# Mutating a minibinder against a Pseudomonas Arc-like protein

A lone phenylalanine sits among charged residues at one end of a long helical site on the target, an Arc-like DNA binding domain-containing protein from Pseudomonas linyingensis. A 79-residue minibinder lays two helices along this site.

Target: MCYRIYAMSKIDLQVNFRMPADLKARLEAVAKENHRSLTAEIVARLEESLIPRTMDAIEAARPAELERELTDLSVQSYHLTYELSIIQKQIVQAETDEERFRLIRQADELSARIAEVEVLRMKKMQQVAMLKRNAAQP

Starting binder: MSSSSEDKRLLRRLSRNLRRLLRAIIGYAVESLDAADDDDDDDDDDDVDEFFPELIYMAIRILLFIWNYLLVFLYLTKR

Co-folded model of the target and the binder:
């Protein structure tokens, strides 16, 4: 049993091969569902299998993306921590109660932002550690 | 200035944020120790050098949060 497969390029080449009857029937059912010929279904699936899959490429890049996100959170945490230390010096140096309590409210806001960033950062550190452990297992 | 209720609310927020920070750090530390106990006895001390600066910054943030609470407490009681 030979099937002819056409490429979508300007040059069409004929390929003849055999396949099991149950596989042919399954591909025919899927092709009907997708509103295309058996040949078009086979070519589409073969093209899909030969392309580095977009989802597979995304999944392979995911540990690196998580590491980049972790670095961004760490930088943000360092900057916010420095800002808090500066605000605290200004609280001590403030000469009016109005200025001092304005700075205290800023310090409160900064501390809330730091806590939020650190919670996210710790969760991502756990995610990265889990991915590295899973990658080490066959 | 009727700030007593607002002052107590501010101190509660600062305490809450400190507890959030500590819970996150402790949770991460516990998860890291559990993972180390499951592994073999590979004695790789080179990673400690990269971990030490992170511990310092965690300690600095905890100290800044404690200082933040104390500053607020001291200046609220001085009013």
């Amino acid at each position: 049993m030979c099937y002819r497969i056409y490429a979508m390029s300007k040059i069409d080449l004929q390929v003849n091969f055999r396949m099991p009857a149950d596989l042919k029937a399954r591909l025919e059912a899927v092709a009907k569902e997708n509103h295309r010929s058996l040949t078009a279904e086979i070519v589409a699936r073969l093209e899909e299998s030969l392309i580095p899959r977009t989802m597979d490429a995304i999944e392979a890049a995911r540990p690196a993306e998580l590491e980049r996100e972790l670095t961004d959170l760490s930088v943000q945490s360092y900057h916010l921590t420095y800002e808090l230390s500066i605000i605290q010096k200004q609280i001590v140096q403030a000469e009016t109660d109005e200025e001092r309590f304005r700075l205290i409210r800023q310090a409160d806001e900064l501390s809330a932002r730091i806590a939020e960033v650190e919670v996210l950062r710790m969760k991502k550190m756990q995610q990265v550690a889990m991915l590295k452990r899973n990658a080490a297992q066959p | 200035m009727s700030s007593s209720s607002e002052d107590k609310r501010l101190l509660r927020r600062l305490s809450r944020n400190l507890r959030r920070l500590l819970r996150a750090i402790i949770g991460y530390a516990v998860e890291s120790l559990d993972a180390a106990d499951d592994d073999d006895d590979d004695d790789d001390d080179d990673d400690v050098d990269e971990f030490f600066p992170e511990l310092i910054y965690m300690a600095i943030r905890i100290l800044l949060f404690i200082w933040n609470y104390l500053l607020v407490f001291l200046y609220l009681t001085k009013r």

All structures and binding effects here are computed, not measured. Each step mutates the current lead, initially the starting binder, and is compared with it.

## L14→N/L64→S

Q: Is predicted binding diminished in the L14→N/L64→S variant?

A: Yes, greatly. Binder L14 originally rests against target D108, and L64 against target T81 and S85. The variant has no reliable pose, plausibly because small polar side chains cannot replace leucine's packing.

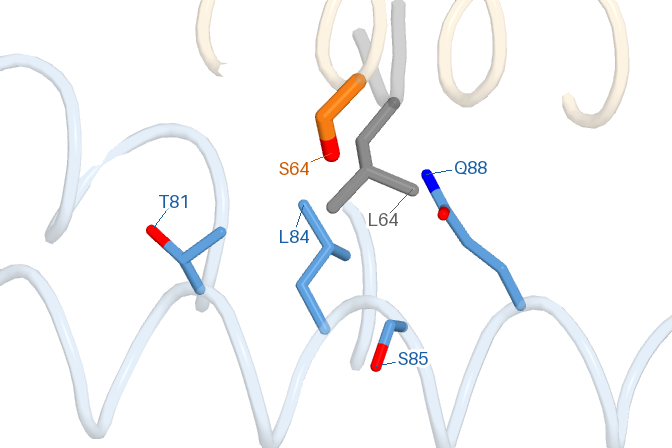
L64→S, with the old side chain gray, the new one orange, and target T81, L84, S85 and Q88 blue. These views use one predicted model apiece and draw its polar contacts as dashes; the text follows the consensus of the predictions, so the two can differ.

## A24→E/L71→E/R79→K

Q: Weaker or stronger in prediction: the binder with A24→E/L71→E/R79→K?

A: Far weaker. The original residues meet target V119 and M122, Q88, and F101, respectively. No dependable complex emerges, and putting a charge beside nonpolar V119 and M122 is one possible cause.

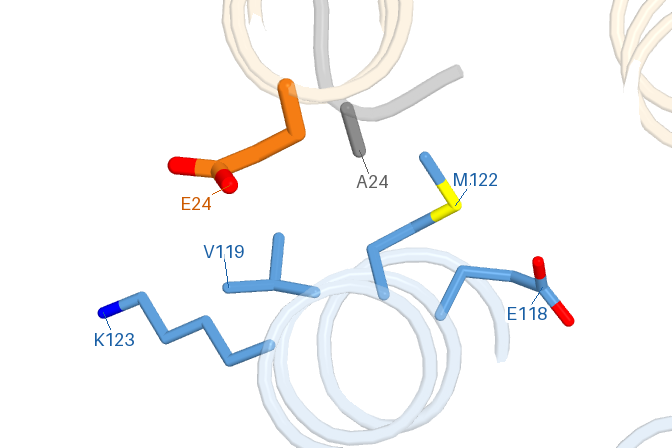
A24→E beside target E118, V119, M122 and K123.

## L14→Y/Y57→A/Y75→L

Q: Does L14→Y/Y57→A/Y75→L render modelled binding less effective?

A: Yes, much less. The binder loses rings that lay against target Y78, I91 and R100, while adding bulk near target D108. Its placement becomes too uncertain to separate these effects.

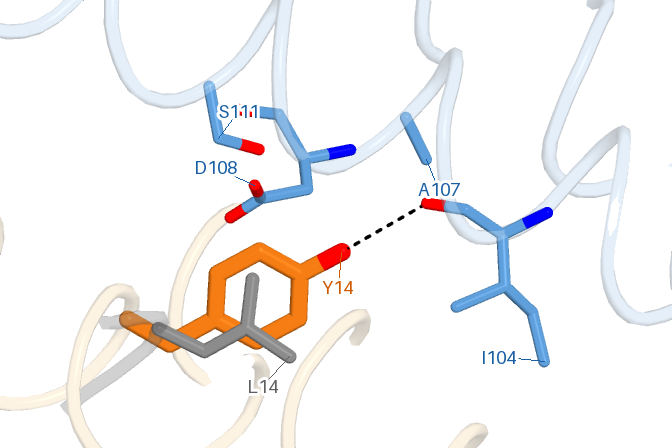
L14→Y beside target I104, A107, D108 and S111.

## L10→I/Y57→W/N68→I

Q: Is computed binding diminished with L10→I/Y57→W/N68→I?

A: No; it is enhanced, and this becomes the current lead. Binder N68 only grazed the target, whereas I68 packs against target L84 and Q88, suggesting that a nonpolar side chain fits better. Binder I10 adds target I104, and W57 keeps target Y78. Any of these may contribute, despite some lost contacts at binder L14 and L64.

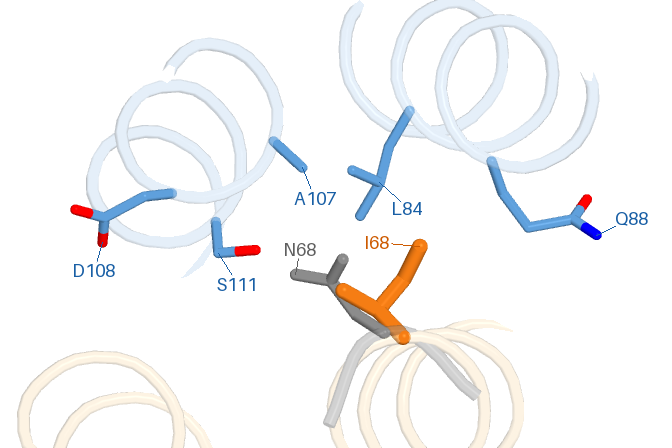
N68→I among target L84, Q88, A107, D108 and S111.

## L21→I/E31→Y/Y75→V

Q: Weaker or stronger: predicted binding with L21→I/E31→Y/Y75→V?

A: Weaker. Binder Y31 gains hydrogen bonds to target R133 and the M130 backbone, while I21 adds target A115 and V75 adds target I104. These gains do not explain the decline; losing the binder's ring at 75, or its G27 backbone bond to target Q126, might.

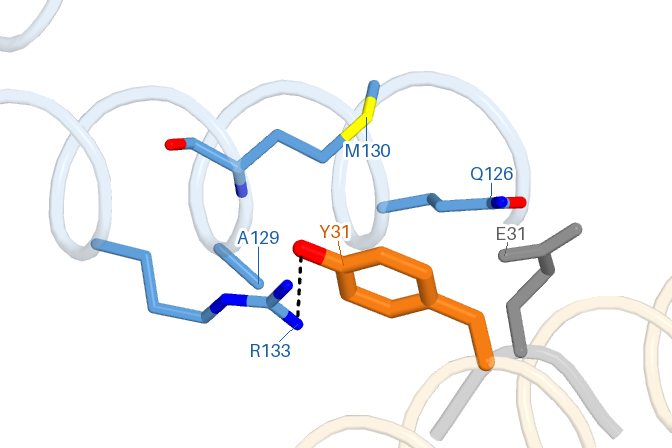
E31→Y beside target Q126, A129, M130 and R133.

## R20→N/R79→A

Q: Is R20→N/R79→A expected to make the binder less effective?

A: Yes, less effective. Binder A79 cannot reach target F101 as arginine did, and position 20 remains marginal. Nearby, binder A24 loses target V119 and M122, so packing seems to suffer at both ends.

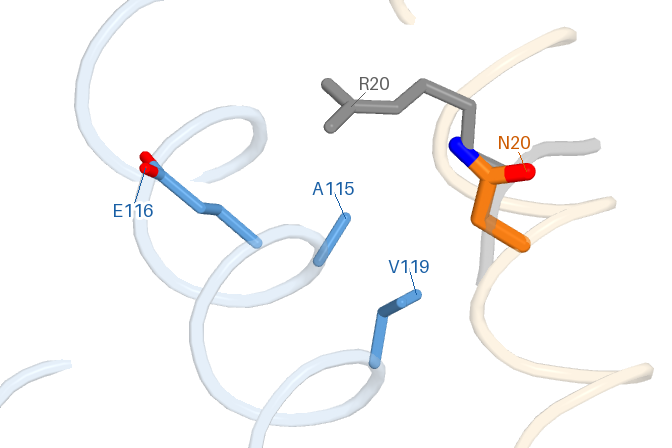
R20→N near target A115, E116 and V119.

## N17→A/L64→A

Q: Is modelled binding diminished in the N17→A/L64→A variant?

A: Yes, severely. Binder N17 lay against target A112 and A115, and L64 against target L84 and S85. As before, shortening L64 accompanies an unreliable pose, which implicates its bulk without isolating it.

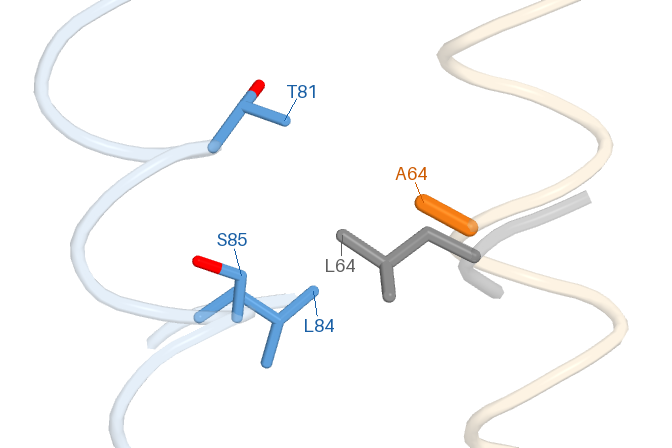
L64→A beside target T81, L84 and S85.

## D39→N/V72→T

Q: Weaker or stronger, as computed: the binder with D39→N/V72→T?

A: Stronger, and both mutations carry forward. Binder T72 meets target I104 just as the similarly shaped valine did, and loop position 39 still lacks a lasting contact, so neither directly explains the gain. Indirect changes may help: binder W67 now hydrogen-bonds to target Q88, and I68 reaches target A107.

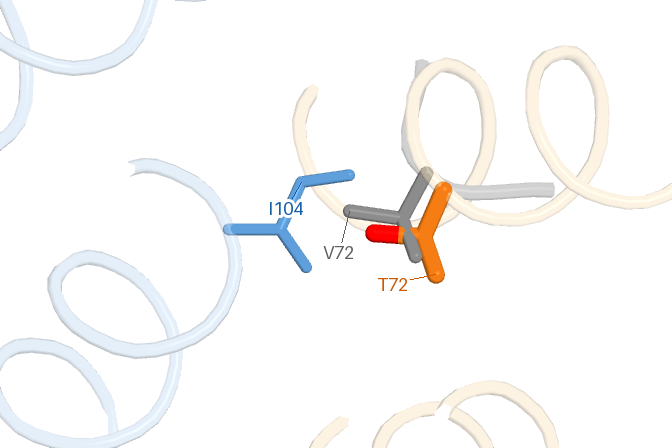
V72→T beside target I104.

## E54→Q/M58→L/R61→K

Q: Does E54→Q/M58→L/R61→K render predicted binding less effective?

A: Yes, less effective. Binder Q54 trades a salt bridge with target R121 for a hydrogen bond. K61 keeps the bridge to target E118 but loses arginine's hydrogen bond to target T81, while L58 retains target M122. The thinner polar network may be responsible.

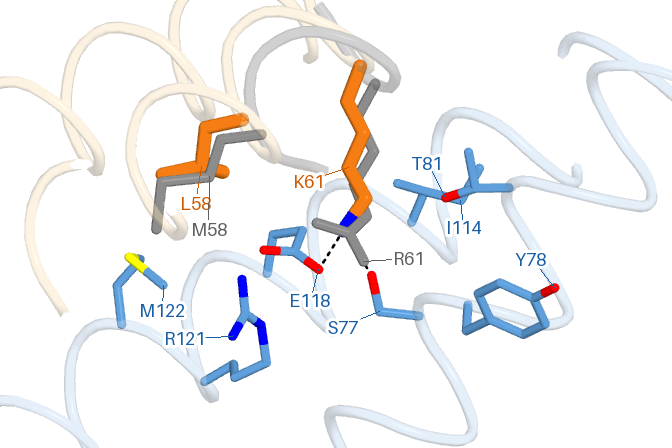
R61→K/M58→L near target S77, T81, E118, R121 and M122.

## E54→Q/W67→Q/Y75→F

Q: Is expected binding diminished with E54→Q/W67→Q/Y75→F?

A: No, it is about the same, and the current lead stays. The salt bridge to target R121 and hydrogen bond to target Q88 disappear. Perhaps in compensation, binder F75 spreads beyond target R100 onto D97, F101 and I104.

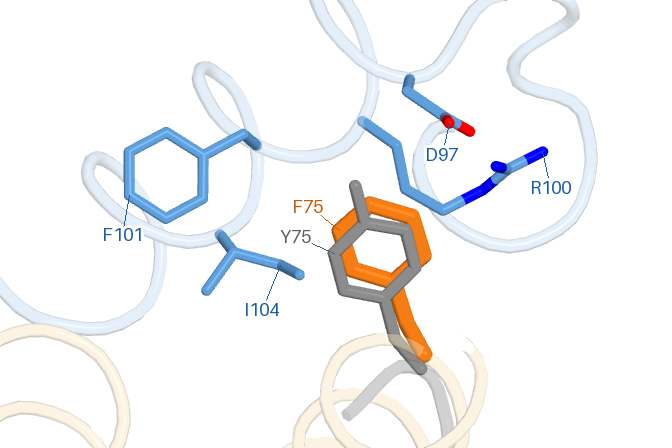
Y75→F beside target D97, R100, F101 and I104.

## W57→L/R61→E/W67→T

Q: Weaker or stronger: modelled binding with W57→L/R61→E/W67→T?

A: Neither, so nothing carries forward. Binder L57 still covers target Y78 and T81, and T67 still meets target Q88. E61 faces target E118 with a like charge, yet keeps its hydrogen bond to target S77. The former salt bridge therefore appears dispensable here.

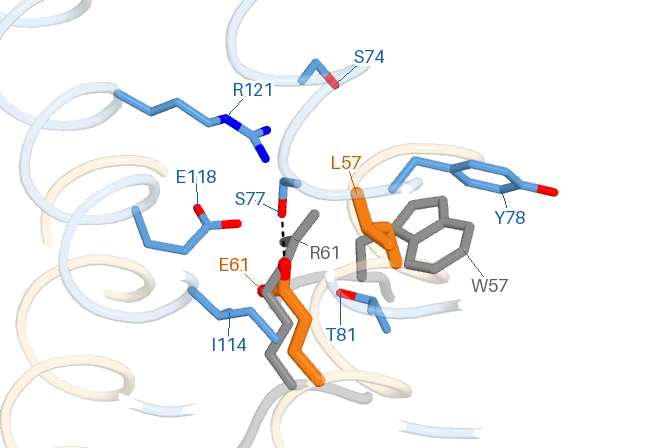
R61→E/W57→L near target S77, Y78, T81, I114 and E118.

## L21→H/D47→Q/W57→M

Q: Does L21→H/D47→Q/W57→M make computed binding less effective?

A: Yes, far less. Binder M57 lets go of target Y78 and T81, which both tryptophan and leucine held. H21 still touches target E118, though its polar ring may fit poorly, and position 47 stays out of steady contact.

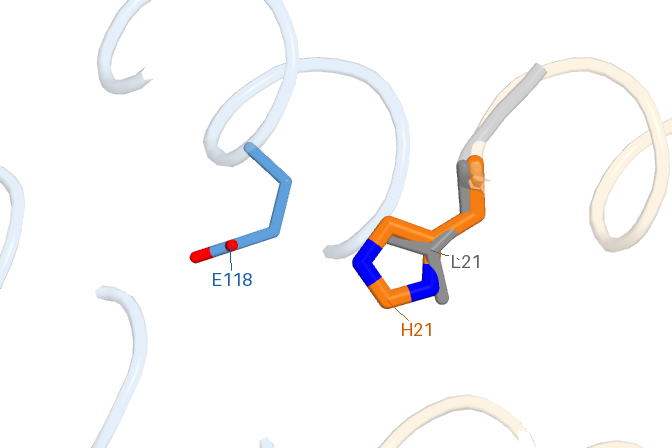
L21→H beside target E118.

## R13→Q/A24→L/I60→L

Q: Is predicted binding diminished in the R13→Q/A24→L/I60→L variant?

A: Yes, diminished. Binder Q13 replaces a salt bridge to target D108 with a hydrogen bond, a plausible cost. L24 adds target E118, but binder M58 loses target M122, and position 60 gives up its faint touch on target T81.

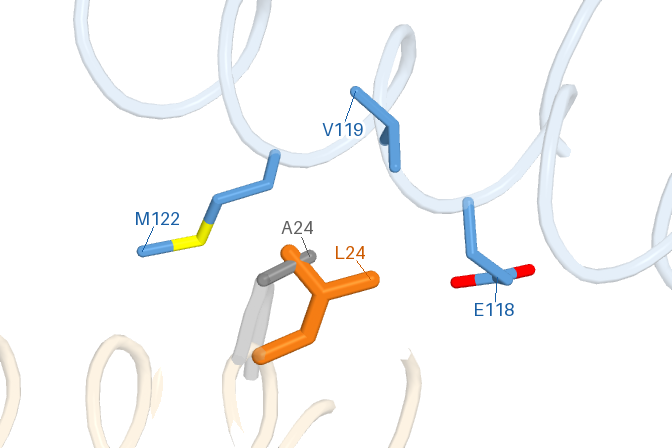
A24→L beside target E118, V119 and M122.

## L64→A/F65→V/Y75→E

Q: Weaker or stronger in prediction: the binder with L64→A/F65→V/Y75→E?

A: Much weaker, with no trustworthy pose. Binder L64 and F65 together covered target L84, S85, Q88, S111 and I114, so shrinking both probably hollows the interface. E75 also replaces the ring that lay on target R100.

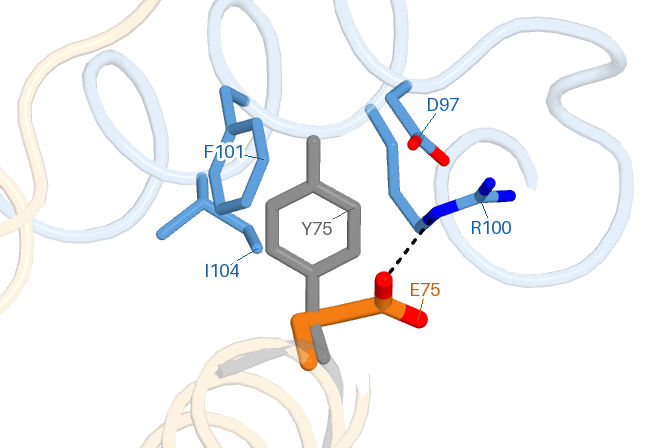
Y75→E near target D97, R100, F101 and I104.

## E6→Q/D42→E/F65→V

Q: Does E6→Q/D42→E/F65→V render modelled binding less effective?

A: No; about equally effective, and the current lead stands. Binder V65 merely brushes target L84 and S111, Q6 leaves target F101, and loop position 42 remains uninvolved. This tolerance suggests that the previous loss owed more to binder positions 64 or 75.

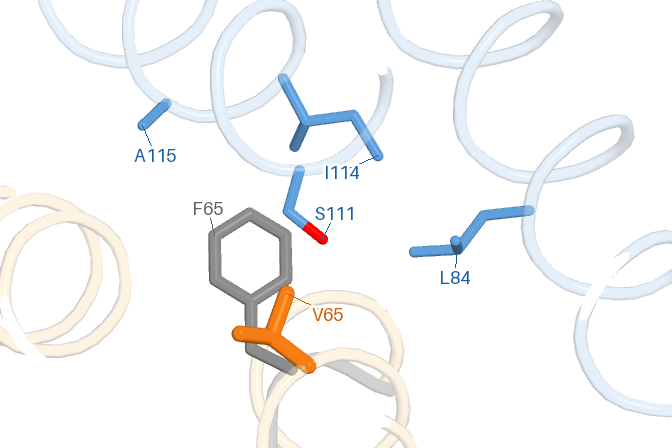
F65→V near target L84, S111, I114 and A115.

## S3→R/Y75→F

Q: Is computed binding diminished with S3→R/Y75→F?

A: No, it is essentially unchanged, and the variant is not kept. Binder position 3 holds no stable contact either way. F75 adds target D97 and I104 to R100, but wider contact brings no clear gain.

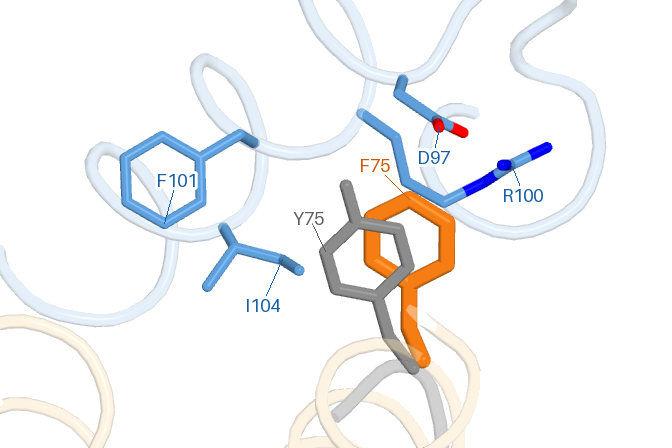
Y75→F among target D97, R100, F101 and I104.

## D7→L/A24→L/Y75→F

Q: Weaker or stronger: predicted binding with D7→L/A24→L/Y75→F?

A: Stronger, and all three carry forward. Binder D7 scarcely reached target F101, whereas L7 and F75 both settle against target F101 and I104. L24 again adds target E118. Since the other two mutations appeared earlier in variants that did not improve, replacing the charge at 7 with a nonpolar side chain probably matters, although no step isolates it.

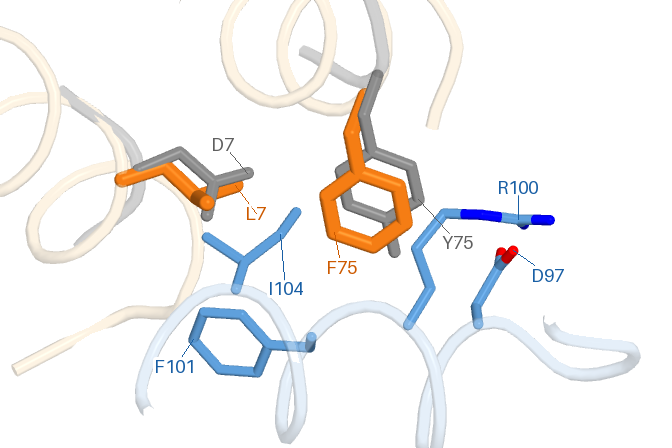
Y75→F/D7→L beside target D97, R100, F101 and I104.

## D7→L/L10→I/A24→L/D39→N/Y57→W/N68→I/V72→T/Y75→F

Together, these mutations give the best design overall, predicted to bind far better than the start.

Final binder: MSSSSELKRILRRLSRNLRRLLRLIIGYAVESLDAADDNDDDDDDDDVDEFFPELIWMAIRILLFIWIYLLTFLFLTKR

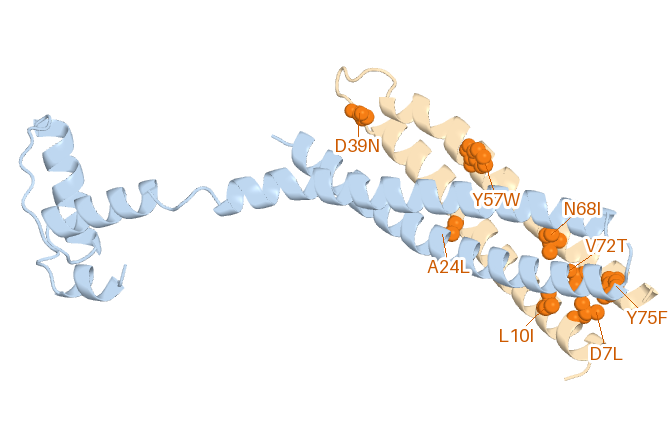
The whole complex, with the target pale blue, the binder pale orange and mutated side chains as orange spheres.

The predictions favor nonpolar coverage along the target helix, though every inference rests on combined mutations. Binder L7, I10 and an aromatic ring at 75 gather around target F101 and I104. Binder L64 and I68 cover target L84 and its neighbors, tryptophan or leucine at 57 holds target Y78, and alanine or leucine at 24 meets target V119 and M122.

They also lean toward keeping binder R13 opposite target D108 and, less clearly, binder E54 opposite target R121. The binder's charge at 61 and ring at 65 appear negotiable. The changes they disfavor are shrinking L64, removing the ring at 75, losing contact at 57, and putting polar or charged side chains at 14, 21, 24 or 71.